# Recognition of a greasy helix: a designed minibinder on a peptidoglycan-recognition protein

## The target and its site

The target was a peptidoglycan-recognition protein from the Endopterygota, the insects that undergo complete metamorphosis; the sequence used may be one domain of it. Proteins of this family recognise bacterial cell-wall material in innate immunity, and secreted ones are made with a greasy N-terminal signal, normally removed later, which the helix at this site resembles.

Target sequence: MRAQLIKYLLFAIFIQLNSGHDDTLARGGEILRLVSRDEWIAQPPSKELEPMQLPATKVIIAHTATEGCDTQAMCTFRIRLIQTFHMESRNWDDIAYNFLVGGDGLVYEGRGWDKVGVHTNGFNRGSIGIAFVGTFTKIAPSTKQLRAAQMIIAEGVRLGKLSTDYKLYGHRQLIASESPGEELYKIIKLWPHWSNQIEES

The site lay mainly on that first helix. Target residues Leu5, Ile6, Leu9, Leu10, Ala12, Ile13, Phe14 and Leu17 offered a nearly continuous hydrophobic surface, with positively charged Arg2 and Lys7 towards one end and polar Asn18 at the other.

The binder was a minibinder of 85 residues, folded as three helices. Every structure described here was modelled, and every change in binding was computed, not observed in an experiment.

Starting design: MLSEKEFKIFWRLYIIIDRVVKEANSDELEEKIEKALTKLVRSGGLSSKQIFEQLIKILRELKKYANEDDADEVQEIIDELEDLL

Backbone model:
């Protein structure tokens, strides 16, 4: 119990370190940078998406298993192609994930907080799927890509979109997949909300 | 906002604290670390420099409970943080 509290306290300190130095809201580096669907030129969903029952209780970390991206232009291109693949080849109604994070350090709006994803069969309801753009079987994501994921998760808790006691999982824990890649998986296992106990929503 | 170097050092610090706390399996260490971190979280208005200074103090206490390899890693993190401050 106390060891788990220590992890939560360290995470709280991490949040303070990323927010407590710059007092001005005009400095974009302290604030989450969300690239909207309009900004990455998302195609509208092919039909109305299932509403999420909020707050979500799970975060699921995946990788896209694509080339990575390190600029907003490249990440926009990658994510737009991923959406096309999901809609045209998989016959899904939209990009599968709730959010994506790029190697550019930005967060990209997928289905968002309020719609159910199609990233993890049997676990989509009640979960926020976050995909790291890239392939992380042999190379870890950059610090800024990891920070982007942590910031959108923290924002979800702040907004009441995620429960304060949410559980975090790697994609591979829930389906037969290499996702999120071994190097990214090693990292997220150290995050305080990571769990090896699979719970039904 | 943390630099990339500070960000990486924080995660090394996180990992080593978690590992030493688990391996030592000491109620005394856990209480000391928990109390110090709680005080730090409740302190308002600290700069990153001030937060890292307090984390160095926590790391010095942690080192006393670490095996030889972990103690070396703790000291390396302390040294790198002190170079930044």
């Amino acid at each position: 119990m106390r060891a788990q509290l220590i992890k939560y306290l360290l995470f709280a300190i991490f949040i303070q370190l990323n927010s407590g130095h710059d007092d001005t809201l005009a400095r974009g580096g302290e604030i989450l940078r969300l690239v909207s669907r309009d900004e990455w030129i998302a195609q509208p969903p092919s039909k109305e998406l299932e509403p999420m029952q909020l707050p979500a209780t799970k975060v699921i970390i995946a990788h896209t298993a694509t080339e990575g991206c390190d600029t907003q232009a490249m990440c926009t291109f990658r994510i737009r192609l991923i959406q096309t693949f999901h809609m045209e080849s998989r016959n899904w109604d939209d990009i599968a994930y709730n959010f994506l994070v790029g190697g550019d350090g930005l967060v990209y709006e997928g289905r968002g907080w309020d719609k159910v994803g199609v990233h993890t069969n049997g676990f989509n309801r009640g979960s926020i799927g976050i995909a790291f753009v890239g392939t992380f079987t042999k190379i870890a994501p950059s610090t800024k890509q990891l920070r982007a994921a942590q910031m959108i998760i923290a924002e979800g808790v702040r907004l009441g979109k995620l429960s304060t006691d949410y559980k975090l999982y790697g994609h591979r824990q829930l389906i037969a997949s290499e996702s999120p890649g071994e190097e990214l998986y090693k990292i997220i296992k150290l995050w305080p909300h990571w769990s090896n106990q699979i719970e039904e929503s | 906002m943390l630099s990339e170097k500070e960000f990486k050092i924080f995660w090394r610090l996180y990992i080593i604290i978690d590992r030493v706390v688990k391996e030592a399996n000491s109620d005394e260490l856990e209480e000391k670390i928990e109390k110090a971190l709680t005080k730090l979280v409740r302190s308002g208005g600290l700069s990153s420099k001030q937060i890292f200074e307090q984390l160095i103090k926590i790391l010095r206490e942690l080192k006393k409970y670490a095996n030889e390899d972990d103690a070396d890693e703790v000291q390396e993190i302390i040294d790198e943080l002190e170079d930044l401050l």

Helix 1 of the binder placed Phe7, Phe10, Trp11 and Tyr14 against the target, chiefly around Phe14, Leu17 and Leu10. Helix 2 laid Ile33, Leu37, Leu40 and Val41 along the target's helix, while binder Glu34 paired with target Arg2. Helix 3 added Ile51, Phe52 and Leu55 at the edge. This design was the first incumbent, the design each new mutation had to beat.

## Helices 2 and 3 along the hydrophobic face

Trial 1 made the mutation phenylalanine 52 to glutamate, in helix 3 of the binder. It came out behind the incumbent in the prediction. Phe52 had rested against target Leu17. The variant gave no reliable model of the complex, so its new contacts are unknown, but a charged side chain is probably a poor partner for leucine. The starting design stayed in place.

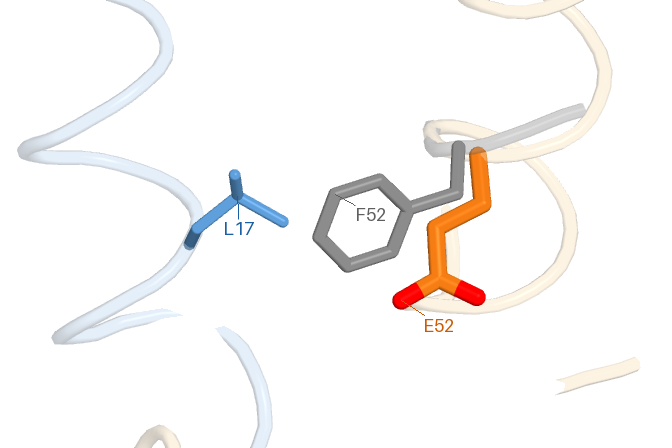
Close-up of phenylalanine 52 to glutamate, laid onto the starting design's pose, with target Leu17; the old side chain is gray, the new one orange and the target blue. Here and below, any dashes link polar atoms that lie close in one sampled model; only those that persist from model to model count as bonds in the text.

Trial 2 tested isoleucine 33 to leucine, in helix 2. The prediction put it level with the incumbent. Both side chains touched target Ile6, and binder Glu30 also came into contact with Ile6. The two residues are hydrophobic isomers of equal size, which may be why the exchange was neutral. The incumbent was kept.

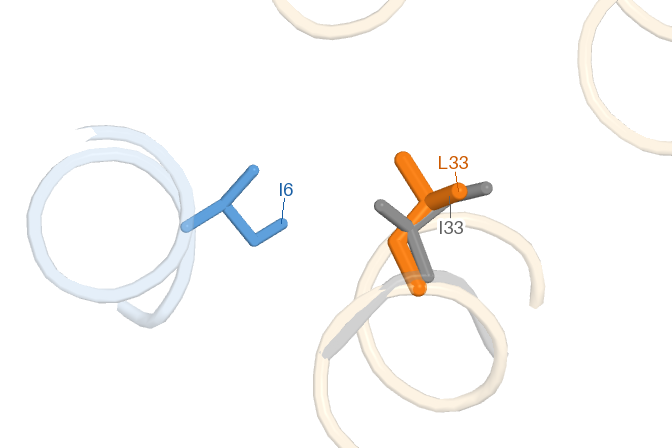
Close-up of isoleucine 33 to leucine, with the old binder laid onto the new pose, beside target Ile6.

In trial 3 the mutation was leucine 37 to methionine, also in helix 2. This variant was predicted to bind worse than the incumbent. Leu37 had touched four target residues, Ile6, Leu9, Leu10 and Ile13. No dependable pose was obtained with Met37, so the contacts cannot show what failed; methionine is hydrophobic too, and greasiness alone evidently did not suffice. The starting design remained the incumbent.

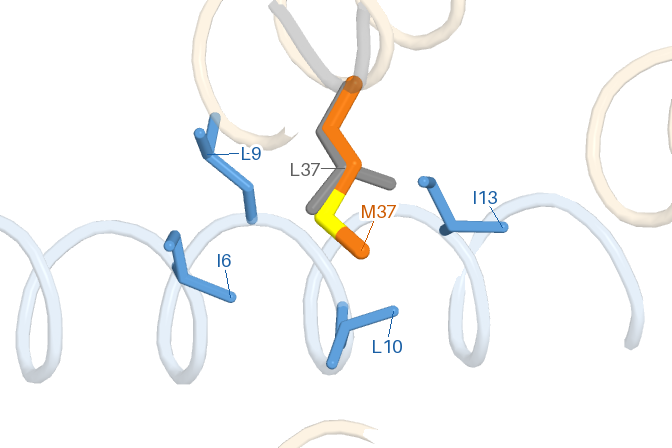
Close-up of leucine 37 to methionine, laid onto the starting design's pose, with target Ile6, Leu9, Leu10 and Ile13.

## The N-terminal loop and the end of helix 2

Trial 4 changed leucine 2 to isoleucine, in the loop before helix 1 of the binder. No real difference from the incumbent was predicted. Leu2 had touched target Leu17 and Asn18; Ile2 kept Leu17, lost Asn18 and gained a hydrogen bond from its backbone to target Arg147. The loss and the gain may have offset each other. The mutation was not carried forward.

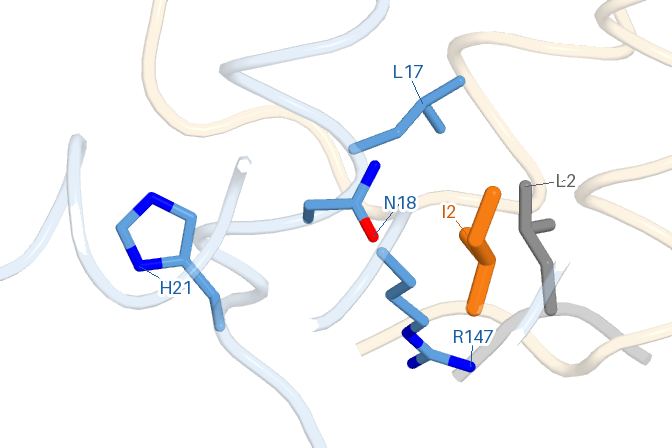
Close-up of leucine 2 to isoleucine, with target Leu17, Asn18, His21 and Arg147.

Trial 5 made valine 41 to isoleucine, near the end of helix 2. It, too, scored about the same as the incumbent. Val41 had met target Leu9, Ala12 and Ile13, and its backbone had bonded to Gln16. Ile41 kept only Leu9 and Ile13. Those losses carried no visible penalty, and the contacts do not say why. The incumbent was unchanged.

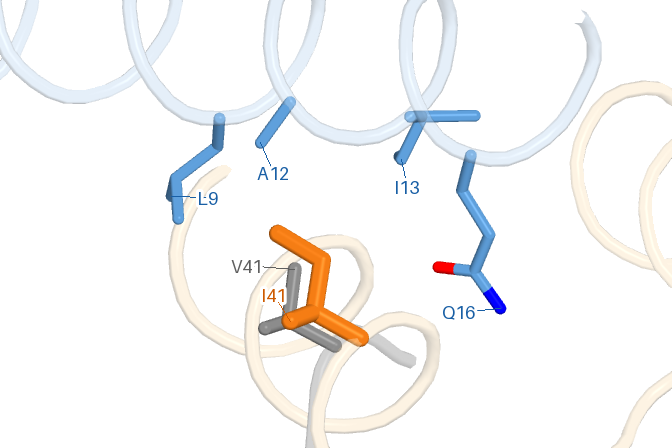
Close-up of valine 41 to isoleucine, with target Leu9, Ala12, Ile13 and Gln16.

## Phe10 and the Arg2 end

Trial 6 combined two mutations, phenylalanine 10 to asparagine in helix 1 and glutamate 30 to aspartate in helix 2. The pair was expected to reduce affinity relative to the incumbent. Phe10 had been set against target Phe14 and Leu17, and Glu30 against Arg2. The model of the variant was too uncertain to reveal new contacts. Polar asparagine is a likely liability beside two hydrophobic residues, but this trial could not separate the two changes. Neither was kept.

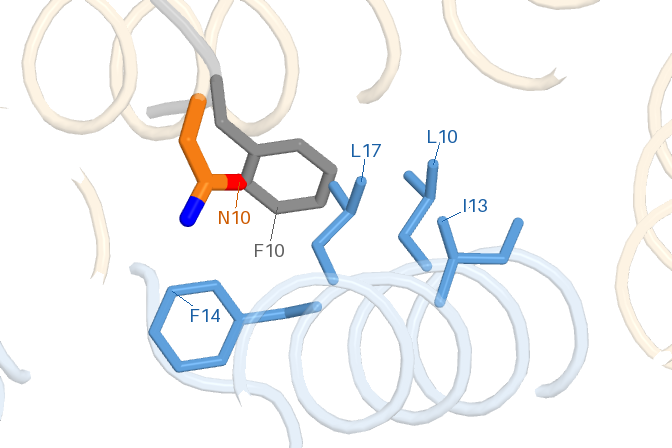
Close-up of phenylalanine 10 to asparagine, laid onto the starting design's pose, with target Leu10, Ile13, Phe14 and Leu17.

Trial 7 paired glutamate 34 to isoleucine with leucine 40 to isoleucine, both in helix 2. Together they came out ahead of the incumbent in the prediction. Glu34 had touched target Arg2 and Leu5 and formed a salt bridge with Arg2. Ile34 gave up that bridge but kept both neighbours and added Ile6, while binder Asp27 formed its own salt bridge with Arg2. Residue 40 stayed on target Ile13. A hydrophobic side chain at 34 plausibly suited Leu5 and Ile6, though the gain belongs to the pair. The double mutant became the incumbent.

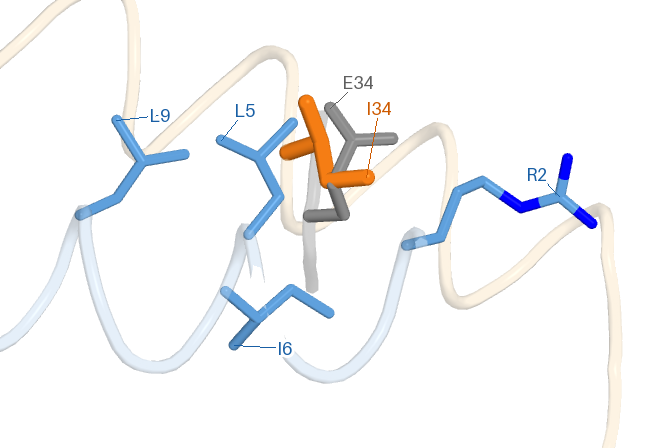
Close-up of glutamate 34 to isoleucine, with target Arg2, Leu5, Ile6 and Leu9.

Trial 8 replaced phenylalanine 10 with glycine. The variant scored below the new incumbent. Phe10 still faced target Phe14 and Leu17 in that design, and no trustworthy pose emerged without it. Glycine has no side chain to cover those residues, which probably accounts for the result. The incumbent from trial 7 stood.

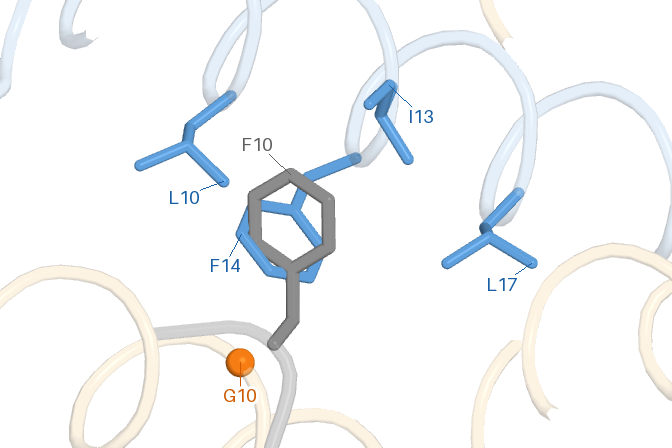
Close-up of phenylalanine 10 to glycine, with target Leu10, Ile13, Phe14 and Leu17.

## Helix 1 at positions 11 and 4

Trial 9 changed tryptophan 11 to phenylalanine. Binding was predicted to strengthen by a large margin. Trp11 had touched target Phe14 and Trp191. With Phe11 the whole binder shifted, and the new side chain met Phe77, Arg80, Leu81 and Thr84, on another part of the target. Binder Glu4 and Phe7 reached Ile41, and Phe7 also reached Thr76, while Phe7 left Thr143 and a salt bridge between binder Asp18 and target Lys7 disappeared. The smaller aromatic ring may have allowed this placement, but the shift prevents crediting any single contact. Phe11 was carried forward.

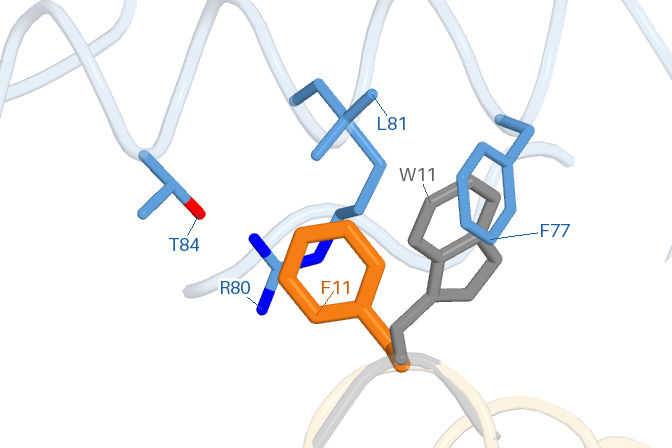
Close-up of tryptophan 11 to phenylalanine, with the old binder laid onto the new pose, and target Phe77, Arg80, Leu81 and Thr84.

Trial 10 made glutamate 4 to lysine, at the start of helix 1. This mutation was expected to enhance affinity over the incumbent. Glu4 had touched target Ile41; Lys4 kept that contact and added a salt bridge with Asp38. Elsewhere, binder Asp18 again paired with target Lys7, and binder Glu31 with Arg2. Reversing the charge likely helped by giving negative Asp38 a positive partner. The lysine variant became the incumbent.

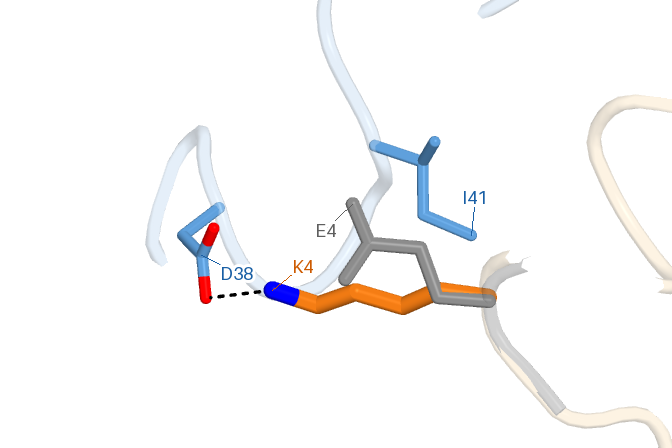
Close-up of glutamate 4 to lysine, with target Asp38 and Ile41.

## Charged partners at the rim

Trial 11 tested glutamate 30 to aspartate by itself. Its predicted binding matched the incumbent's. Glu30 had both touched target Arg2 and formed a salt bridge with it; Asp30 kept the contact without the bridge, and the Asp18 to Lys7 pair was lost as well. Evidently the prediction did not lean heavily on either bridge. Seen beside trial 6, this makes the asparagine at position 10 the likelier culprit there, although the pose had since changed. Glu30 was retained.

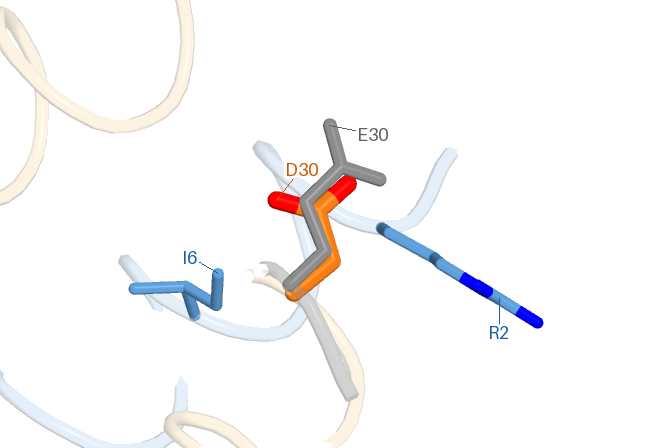
Close-up of glutamate 30 to aspartate, with target Arg2 and Ile6.

Trial 12 changed lysine 4 to glutamine. It was predicted to weaken binding compared with the incumbent. Lys4 had held a salt bridge with target Asp38 and touched Ile41. Gln4 kept Ile41, but its side chain formed only a hydrogen bond to the backbone of Asp38. Loss of the positive charge is the simplest explanation, since a polar side chain alone did not hold the score. Lys4 stayed.

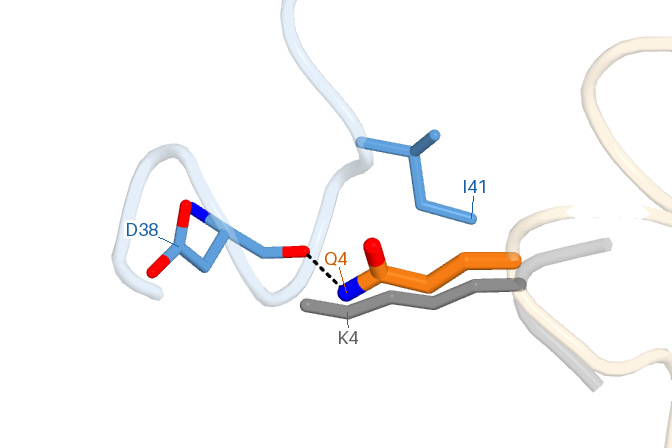
Close-up of lysine 4 to glutamine, with target Asp38 and Ile41.

## The hydrophobic middle

In trial 13, phenylalanine 10 became methionine. The incumbent remained ahead in the prediction. In the shifted pose Phe10 touched target Ile13, Phe14, Leu17 and Phe77, whereas Met10 kept only Leu17. Binder Val41 gained Ala12, which did not make up the difference. Methionine is hydrophobic but not aromatic, and it seems to have been a poor substitute among these neighbours. Phe10 was kept.

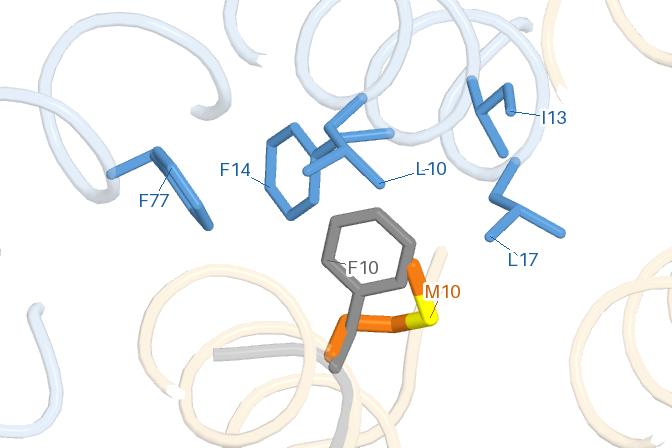
Close-up of phenylalanine 10 to methionine, with target Leu10, Ile13, Phe14, Leu17 and Phe77.

Trial 14 returned isoleucine 40 to leucine. The score hardly moved from the incumbent's. Both residues touched target Ile13. Binder Val41 gained contact with Ala12 and a backbone hydrogen bond to Gln16, while binder Leu37 lost Ile13. This hints that position 40 contributed little to the gain in trial 7, though the binder now sat differently. Ile40 was left in place.

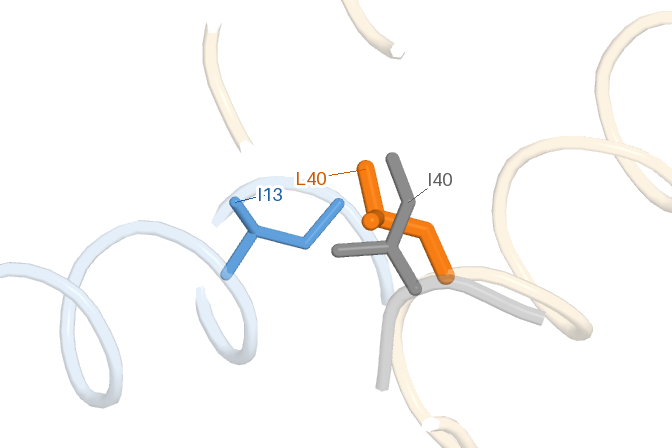
Close-up of isoleucine 40 to leucine, with target Ile13.

## The loop, position 11 and helix 3

Trial 15 cut leucine 2 back to alanine. Predicted affinity was essentially unchanged from the incumbent. Leu2 had touched target Phe14, Leu17 and Asn18 and made a backbone hydrogen bond to Asn18. Ala2 had no lasting contact with the target, though the backbone of binder Val41 bonded to Gln16. The leucine side chain therefore appeared to add little. Leu2 was nevertheless retained.

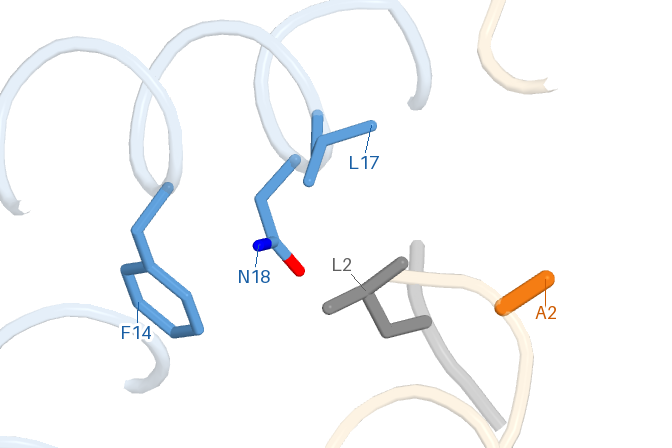
Close-up of leucine 2 to alanine, with target Phe14, Leu17 and Asn18.

Trial 16 turned phenylalanine 11 back into tryptophan. It scored far below the incumbent. Phe11 had touched target Phe77, Arg80, Leu81 and Thr84; Trp11 lost only Thr84, and binder Val41 gained Ala12. So small a change in contacts does not explain so large a fall. The greater bulk of tryptophan may have fitted poorly here, in keeping with trial 9. Phe11 remained.

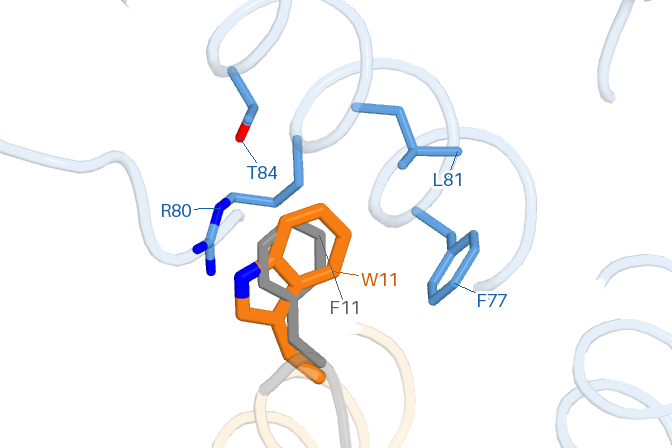
Close-up of phenylalanine 11 to tryptophan, with target Phe77, Arg80, Leu81 and Thr84.

Trial 17 made isoleucine 51 to valine, in helix 3. The two designs were predicted to bind about equally well. Both side chains touched target Leu17, although binder Phe52 lost its contact with Leu17 and the Asp18 to Lys7 salt bridge vanished. Valine, slightly smaller but still hydrophobic, was apparently an adequate replacement. Ile51 was kept.

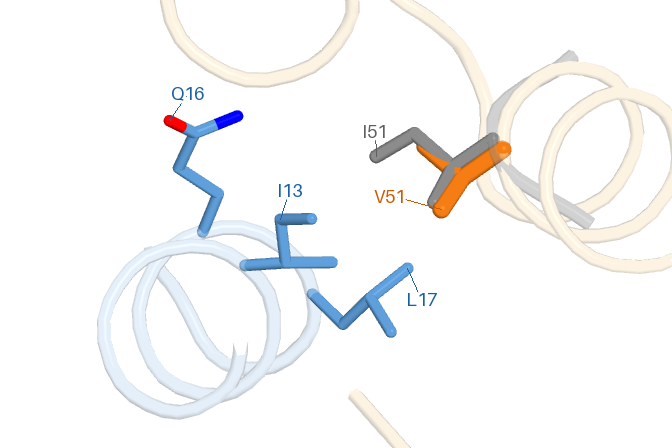
Close-up of isoleucine 51 to valine, with target Ile13, Gln16 and Leu17.

Trial 18 changed leucine 2 to methionine. This variant was predicted to bind better than the incumbent. Met2 kept everything Leu2 had, namely target Phe14, Leu17 and Asn18 and the backbone hydrogen bond to Asn18. What changed was next door, where binder Met1 now touched target Ala73 and Thr76. Those added contacts may underlie the gain. The methionine was adopted.

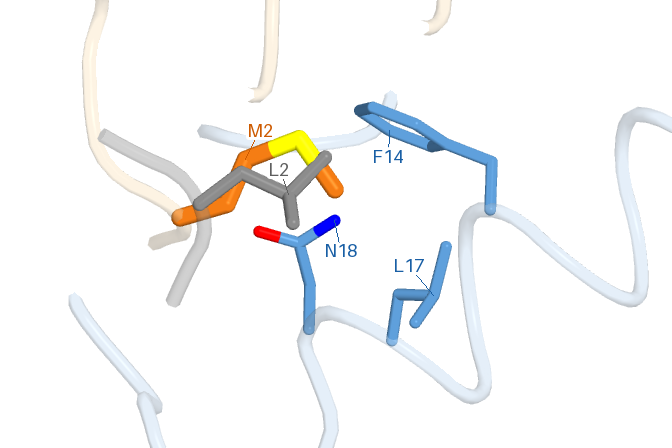
Close-up of leucine 2 to methionine, with target Phe14, Leu17 and Asn18.

## The final design

The variant from trial 18 was the overall best, and it was predicted to bind far better than the starting design. It carried five changes: methionine at 2, lysine at 4, phenylalanine at 11, and isoleucine at 34 and 40.

Final design: MMSKKEFKIFFRLYIIIDRVVKEANSDELEEKIIKALTKIVRSGGLSSKQIFEQLIKILRELKKYANEDDADEVQEIIDELEDLL

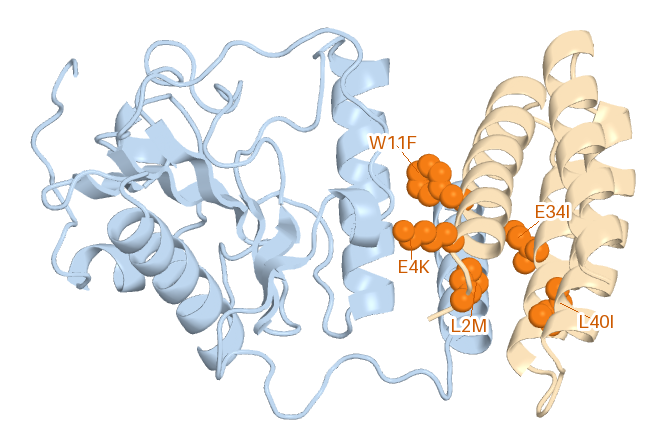
The whole final complex, with the target in pale blue, the binder in pale orange and the side chains that differ from the start as orange spheres.

## What this site wants from a binder

The predictions favored a mostly hydrophobic binder with charges placed at its rim. Position 10 called for phenylalanine, which sat among target Ile13, Phe14, Leu17 and Phe77; glycine and methionine each fell behind, as did asparagine in a double mutant. Position 11 favored phenylalanine over tryptophan in both directions of exchange, with target Phe77, Arg80 and Leu81 around it.

In helix 2, leucine 37 was preferred to methionine against Ile6, Leu9, Leu10 and Ile13. Isoleucine 34 suited Leu5 and Ile6, but its benefit was seen only together with the change at 40. Positions 33, 40, 41 and 51 tolerated exchanges between similar aliphatic residues, and position 52 should not carry a glutamate against Leu17.

At the rim, position 4 favored a positive charge facing Asp38; neither glutamate nor neutral glutamine did as well. An acidic residue at 30 suited Arg2, and glutamate and aspartate were equivalent there. At position 2, methionine was the only replacement to improve on leucine, perhaps through its neighbour Met1.

The things to avoid, on this computed evidence, are polar or missing side chains at position 10, tryptophan at 11, and loss of the positive charge at 4. Counting contacts is not enough either, since several were lost at no predicted cost, while the return to tryptophan lost just one at position 11 and fell far behind.